Biochemist: Which surface of this Bdellovibrionales ferredoxin does the minibinder cover? Here are the sequences.

Target: MQTYESGTEKNWNKTSSVMQECIQNCLECFQICSYVVEHCLNKGGGHADPVHIKLLDDCSRICNLSADFMIRHSEFHASTCEICAEVCSACAGSCEALALNDSMMKSCAEICKKCAASCLDMAKAQ

Starting binder: NRRRTRWYAFPVRDEDGEVIRMALVRLDLDTGEVVEAGPAADDDTREQVRAGLKEALRQAFPDASEAELDELADRRVDRLLDLQRRREEELAAN

This is the structural model for those sequences.
């Protein structure tokens, strides 16, 4: 149930629309990369390959960190976005290679690609 | 001396096309040269690694023709195998 409170700042978040989109893409990427690890381990074979699992974990971690830095307006956010873009690109490629007949991997690949593009743009703005 | 490089993941596939391992390669974005590599898995053949390297090169150079990708892969696969072996040895020493 949503309540309206008089005097509450409704748009407390003054982050630019471009940066807010990048934050949301990173949070979504963090969520799906974290979520699919169990799916991959249960499926086995190439899905449970240690390099693939490590890429999912690395991607999850850097996306969470990049979102946090952007939210807090850290002076280092462009640098973490640069790393995030590279890790997300590698992770997307790994997910895409495993996406045949696996819609969860396909979704993960697309989300990682979108996040990588956002992070690359954010890193370049620096 | 500016260097633009990027890590790419590529699949190692069995004869049925099934992904059995993932590998990592760091490519120079201007030349396609192999700069760094993750460790190889045991039993990977040169042919399997070459095919995967071509997949990584396609990601790095999406406008390249199949012939150009084949030439790039042919010229670089032995370097990739060497770097993978060195990385494997480095990890085993720890």
């Amino acid at each position: 149930m949503q309540t309206y409170e008089s005097g509450t700042e409704k748009n407390w978040n003054k982050t630019s629309s471009v940066m807010q989109e990048c934050i949301q893409n990173c949070l979504e990427c963090f969520q799906i990369c974290s979520y699919v690890v169990e799916h991959c381990l249960n499926k086995g074979g190439g899905h449970a390959d240690p390099v693939h699992i490590k890429l999912l974990d690395d991607c999850s971690r850097i996306c969470n960190l990049s979102a946090d830095f952007m939210i807090r307006h850290s002076e280092f956010h462009a640098s973490t976005c640069e790393i995030c873009a590279e890790v997300c690109s590698a992770c997307a490629g790994s997910c895409e290679a495993l996406a045949l007949n696996d819609s969860m991997m396909k979704s993960c690949a697309e989300i990682c690609k979108k996040c990588a593009a956002s992070c690359l743009d954010m890193a370049k703005a620096q | 001396n500016r260097r633009r490089t990027r890590w790419y993941a590529f699949p190692v596939r069995d004869e049925d096309g099934e992904v059995i391992r993932m590998a990592l390669v760091r490519l120079d974005l201007d030349t396609g040269e192999v700069v760094e590599a993750g460790p190889a898995a045991d039993d990977d053949t040169r042919e399997q690694v070459r095919a995967g390297l071509k997949e990584a090169l396609r990601q790095a150079f999406p406008d390249a023709s199949e012939a150009e990708l084949d030439e790039l892969a042919d010229r670089r696969v032995d370097r990739l195998l060497d770097l993978q072996r060195r990385r494997e040895e480095e990890l085993a020493a720890n």

Structural biologist: It covers a mostly helical face. On one side lie the target's Val51 and Leu55, beside a loop carrying Asp49, and on the other a stretch from Glu86 through Ser94 to Ala97 and Leu98. The binder lays two strands and their connecting loop across it. All structures and outcomes here are model predictions, so experiments might show something different.

Biochemist: Taking the starting design as the baseline, what does Asn1Asp do at the binder's N-terminus?

Structural biologist: It is predicted to leave the complex about as stable. Neither side chain keeps contact with the target, and the baseline stays.

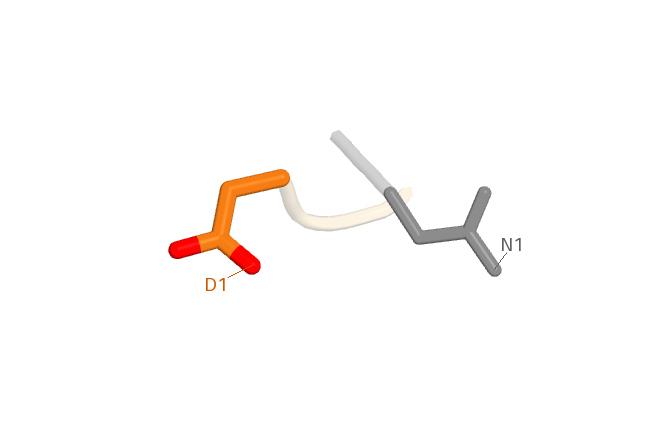
Asn1Asp, with the old side chain in gray and the new in orange; target residues, blue in these close-ups, are too distant to appear. The close-ups each come from a single predicted structure, whose polar contacts are dashed; some don't hold up in repeat predictions, and the text doesn't count them.

Biochemist: And Ile20Val, in the second strand?

Structural biologist: Again, no real change is predicted. Ile20 only grazes the target's Asp49, and the shorter valine loses that touch at no apparent cost. We keep isoleucine.

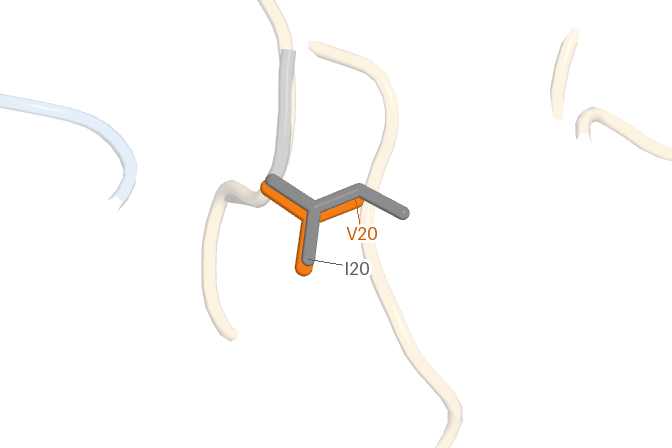
Ile20Val, with no target residue near enough to draw.

Biochemist: What about Arg6His with Met22Asn, one in each strand?

Structural biologist: This mutant is predicted to destabilize the complex severely, and its placement becomes uncertain. In the baseline, Arg6 rests on the target's Glu86, while Met22 lies against Asp49, Val51 and Ser94 and hydrogen-bonds to Asp49 through its backbone. A short, polar asparagine may fill that space poorly, but either edit could be responsible.

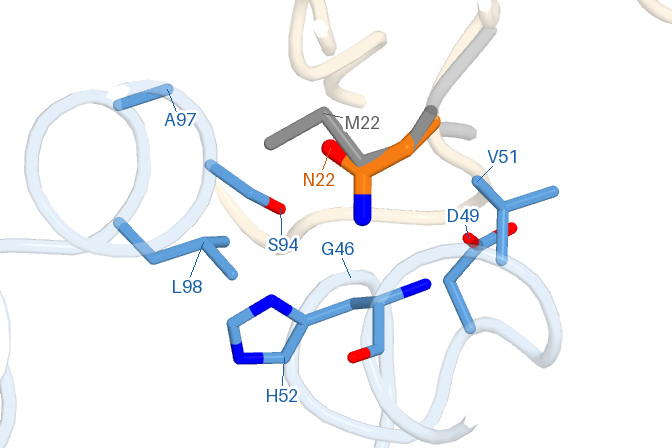
Met22Asn, with the mutant laid onto the earlier design's pose, near target residues including Asp49, Val51 and Ser94.

Biochemist: What happens with Arg6Gln?

Structural biologist: That edit is predicted to stabilize the complex, and it enters the baseline. Glutamine sits against the target's Glu86 as arginine does, so a positive charge appears unnecessary. Elsewhere, the binder's Val19 gains a backbone-to-backbone hydrogen bond with the target's Gly46, perhaps reflecting a small shift in seating.

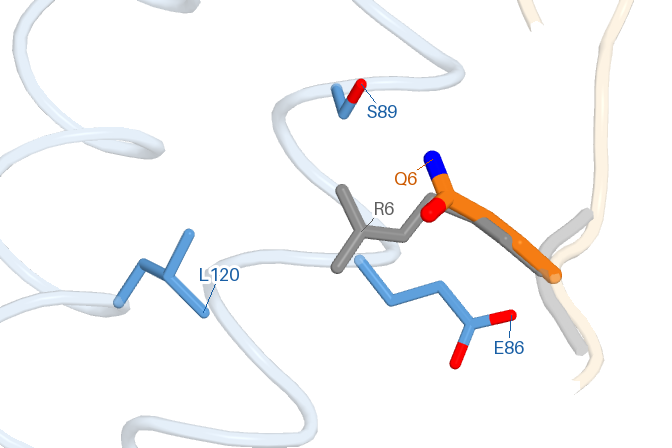
Arg6Gln beside the target's Glu86, Ser89 and Leu120.

Biochemist: How about Val19Ile in the connecting loop, together with Arg21Lys in the second strand?

Structural biologist: The pair is predicted to destabilize the complex greatly and is dropped. Ile19 keeps the bond to the target's Gly46 and touches Ala97 as well as Leu98, while Lys21 leans on Asp49, which arginine only brushes. The added contact does not explain the loss, and this mutant cannot separate the edits.

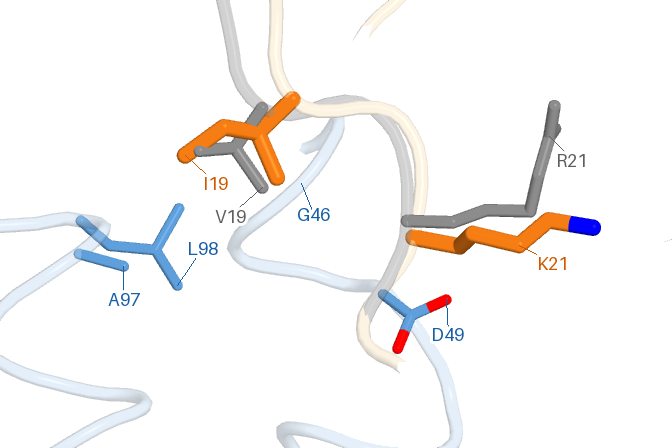
Val19Ile and Arg21Lys with the target's Gly46, Asp49, Ala97 and Leu98.

Biochemist: And Leu24Met, further along that strand?

Structural biologist: A more stable complex is predicted, so this becomes the baseline. Both side chains cover the target's Val51 and Leu55, but flexible, unbranched methionine may mold itself better to that hydrophobic patch. The binder's Val19 also regains contact with the target's Ala97.

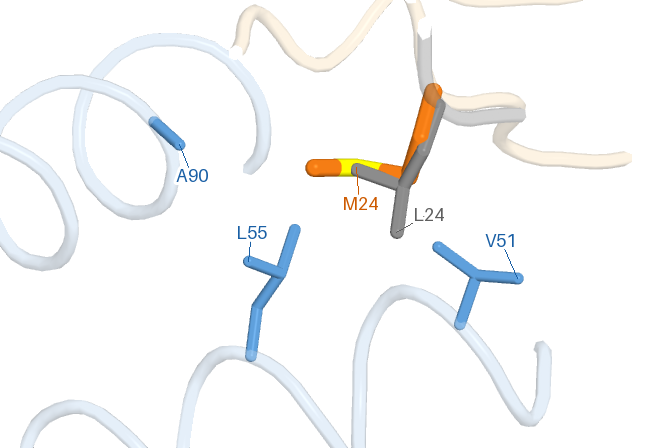
Leu24Met beside the target's Val51, Leu55 and Ala90.

Biochemist: What comes of Ile20Arg with Met22Arg?

Structural biologist: Strong destabilization is predicted, with no reliable binding arrangement. In the baseline, Ile20 skims the target's Gly46 and Asp49, while Met22 nestles against Val51, Ser94 and Leu98. Burying a charge there would probably be costly, though the two edits are not distinguished.

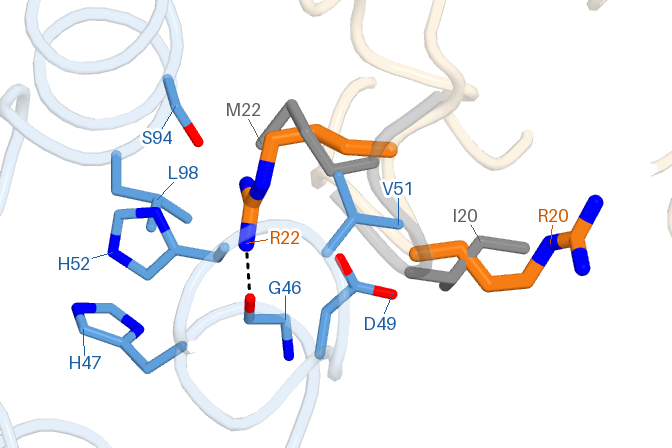
Met22Arg and Ile20Arg near target residues including Gly46, Asp49, Val51 and Leu98.

Biochemist: And Met22Gly by itself?

Structural biologist: It is predicted to destabilize the complex heavily, leaving the binder's position in doubt. Glycine could still make a backbone bond to the target's Asp49, but it has no side chain to cover Val51, Ser94 and Leu98, and it may loosen the strand. Methionine stays.

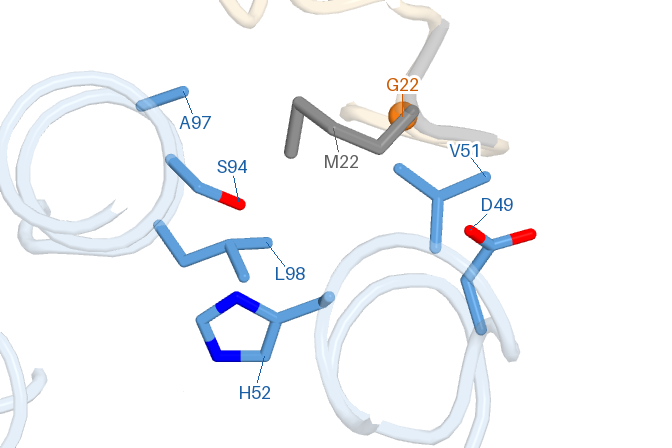
Met22Gly amid the target's Asp49, Val51, His52, Ser94, Ala97 and Leu98.

Biochemist: How does Met24Gln fare?

Structural biologist: The prediction is a much less stable complex, so it is set aside. Glutamine still meets the target's Val51 but loses Leu55, and the binder's Met22 loses the target's Leu98. Glutamine is close to methionine in length, which suggests that its polar amide is what suits this patch poorly.

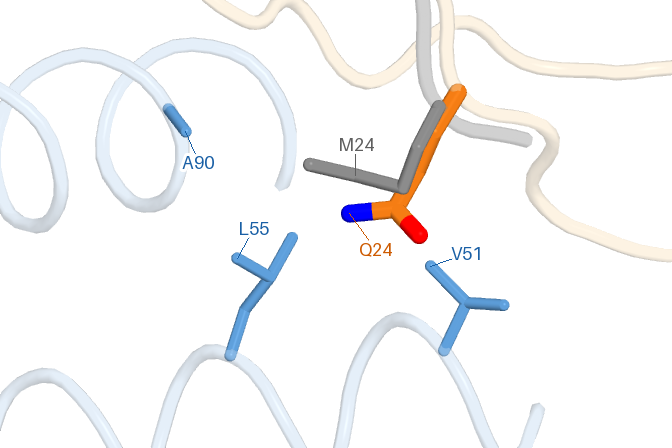
Met24Gln next to the target's Val51, Leu55 and Ala90.

Biochemist: What about Ala9Val, in the first strand?

Structural biologist: It is predicted to destabilize the complex, so alanine remains. Ala9 touches the target's Ser94, whereas valine also reaches Leu55, Ala90 and Gly93, and the binder's Met22 picks up packing against the target's Asp49. I infer crowding, with a branched side chain wedged where a methyl group fits.

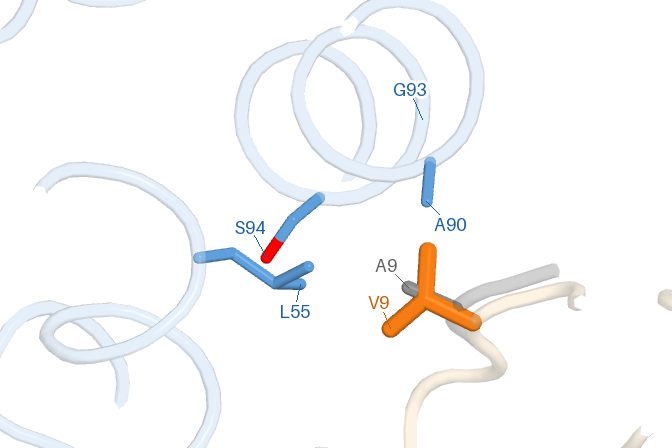
Ala9Val among the target's Leu55, Ala90, Gly93 and Ser94.

Biochemist: And Thr5Asn, in the same strand?

Structural biologist: Predicted stability is essentially unchanged, and the baseline stands. Both of these small polar residues make only glancing contact with the target's Glu86.

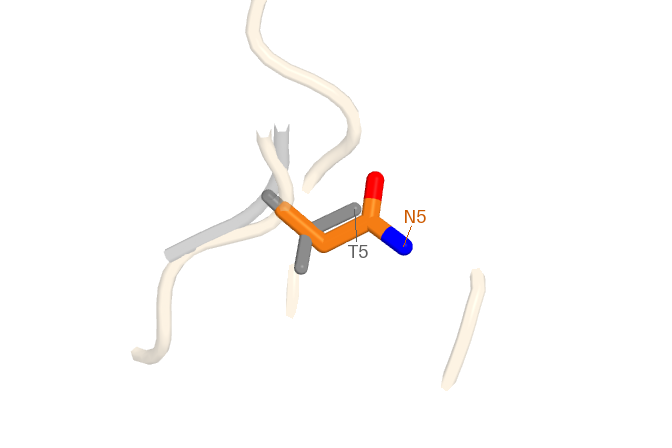
Thr5Asn, with no target residue close enough to be shown.

Biochemist: What does Val19Ile do alone?

Structural biologist: It is predicted to destabilize the complex sharply and is not kept. Isoleucine lies on the target's Ala97 and Leu98 just as valine does, but the binder's Met22 trades packing on Leu98 for Asp49. The extra carbon may disturb that neighbor's fit. This edit could also account for the earlier result with Arg21Lys, although the baseline differs.

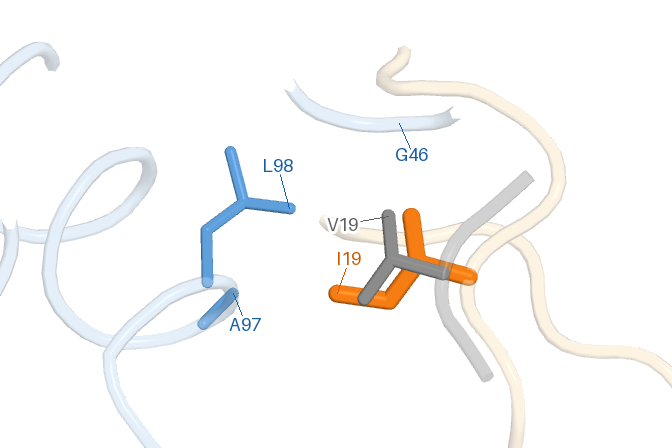
Val19Ile by the target's Gly46, Ala97 and Leu98.

Biochemist: What about Arg21Leu?

Structural biologist: This mutant is predicted to destabilize the complex, so arginine stays. Either side chain merely brushes the target's Asp49, and the contacts offer no explanation.

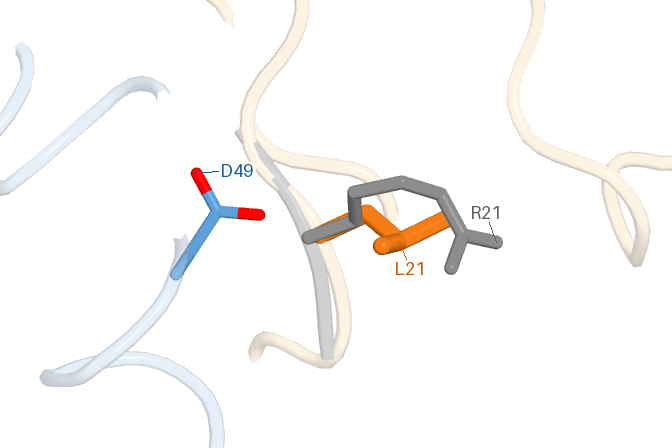
Arg21Leu near the target's Asp49.

Biochemist: And Arg21Ala?

Structural biologist: Here the predicted effect is neutral, and the baseline holds. Alanine has the same faint contact with the target's Asp49. Arginine's charge therefore seems dispensable, and leucine's penalty probably reflects something about leucine itself.

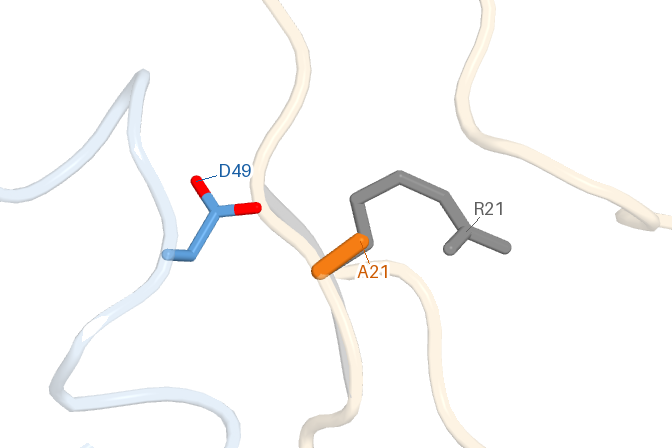
Arg21Ala near the target's Asp49.

Biochemist: How does Pro11Trp do, in the first strand?

Structural biologist: A large destabilization is predicted, and proline is retained. Pro11 sits on the target's Ala97. Tryptophan spreads onto Gly93 and Ser94 too, and the binder's Met22 adds packing on the target's Asp49. Small helix residues let a partner approach closely, so a bulky ring may prop the surfaces apart. Losing proline's rigidity could also matter.

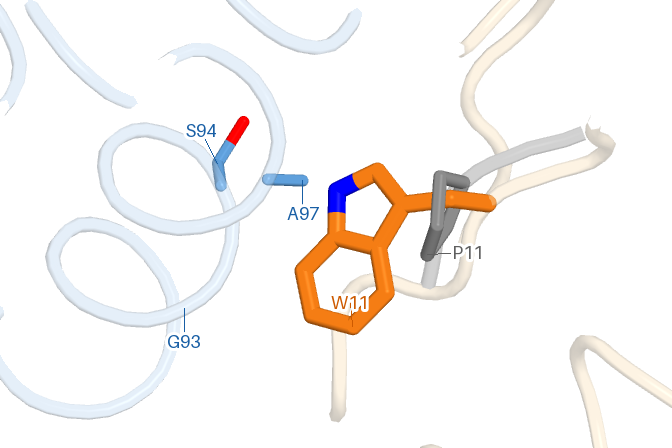
Pro11Trp against the target's Gly93, Ser94 and Ala97.

Biochemist: And Gln6Glu?

Structural biologist: That edit is predicted to destabilize the complex, so glutamine stays. The side chain keeps nearly the same shape and still lies against the target's Glu86, making repulsion between the carboxylates the likely cause.

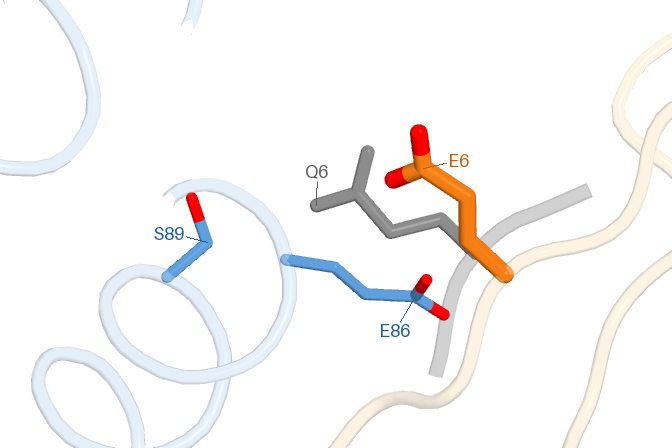
Gln6Glu beside the target's Glu86 and Ser89.

Biochemist: What about Ala9Ile with Met24Ile?

Structural biologist: Together they are predicted to destabilize the complex drastically, and no dependable pose emerges. In the baseline, which stands, Ala9 meets the target's Ser94 and Met24 covers Val51 and Leu55. Crowding at position 9 would agree with the valine result, but branching at 24 may contribute too.

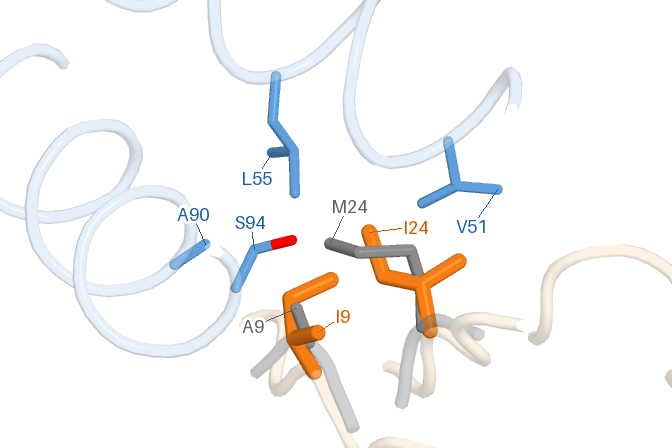
Ala9Ile and Met24Ile with the target's Val51, Leu55, Ala90 and Ser94.

Biochemist: And Ala41Ser in a loop, with Arg50Lys in the binder's first helix?

Structural biologist: This pair is predicted to stabilize the complex, and both edits are carried forward. Neither position holds a steady contact with the target before or after, so the contacts cannot explain the gain. An effect on the binder's own fold is possible, and neither edit can be credited alone.

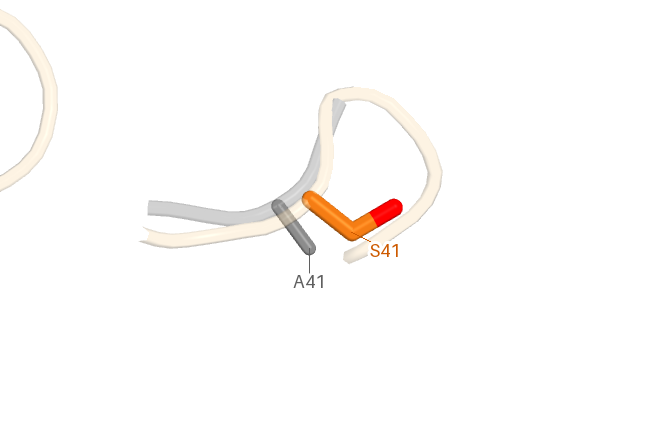
Ala41Ser, with no target residue within drawing distance.

Biochemist: Which design comes out best overall?

Structural biologist: The one carrying Arg6Gln, Leu24Met, Ala41Ser and Arg50Lys. Its complex is predicted to be far more stable than the starting one, and its interface is modelled with confidence.

Final binder: NRRRTQWYAFPVRDEDGEVIRMAMVRLDLDTGEVVEAGPASDDDTREQVKAGLKEALRQAFPDASEAELDELADRRVDRLLDLQRRREEELAAN

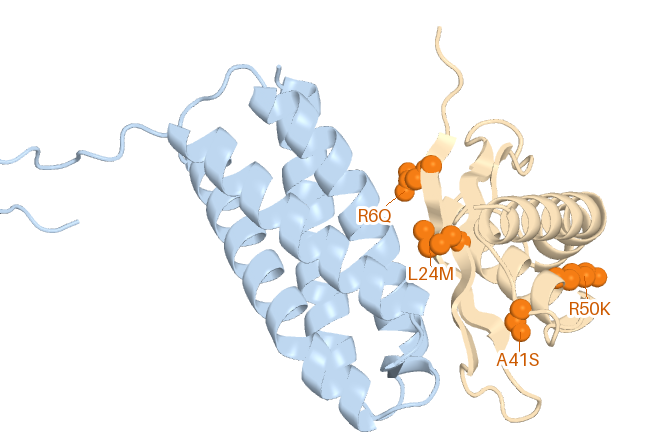
The final complex, with the target in pale blue, the binder in pale orange and side chains that differ from the start as orange spheres.

Biochemist: So what does this target want from a binder?

Structural biologist: The predictions favor flexible hydrophobic side chains on the second strand, with Met22 against the target's Val51, Ser94 and Leu98, and Met24 over Val51 and Leu55. Around them they favor compact residues, with Ala9 on the target's Ser94, Pro11 on Ala97, and Val19 on Ala97 and Leu98. Neutral Gln6 suits the spot beside the target's Glu86. Backbone hydrogen bonds complete the modelled interface, linking the binder's Trp7, Val19 and Met22 to the target's Glu86, Gly46 and Asp49, respectively.

The predictions argue against extra bulk at binder positions 9, 11 and 19, even when it adds contacts. They also disfavor removing the side chain at 22, a polar amide at 24, a negative charge at 6 and leucine at 21.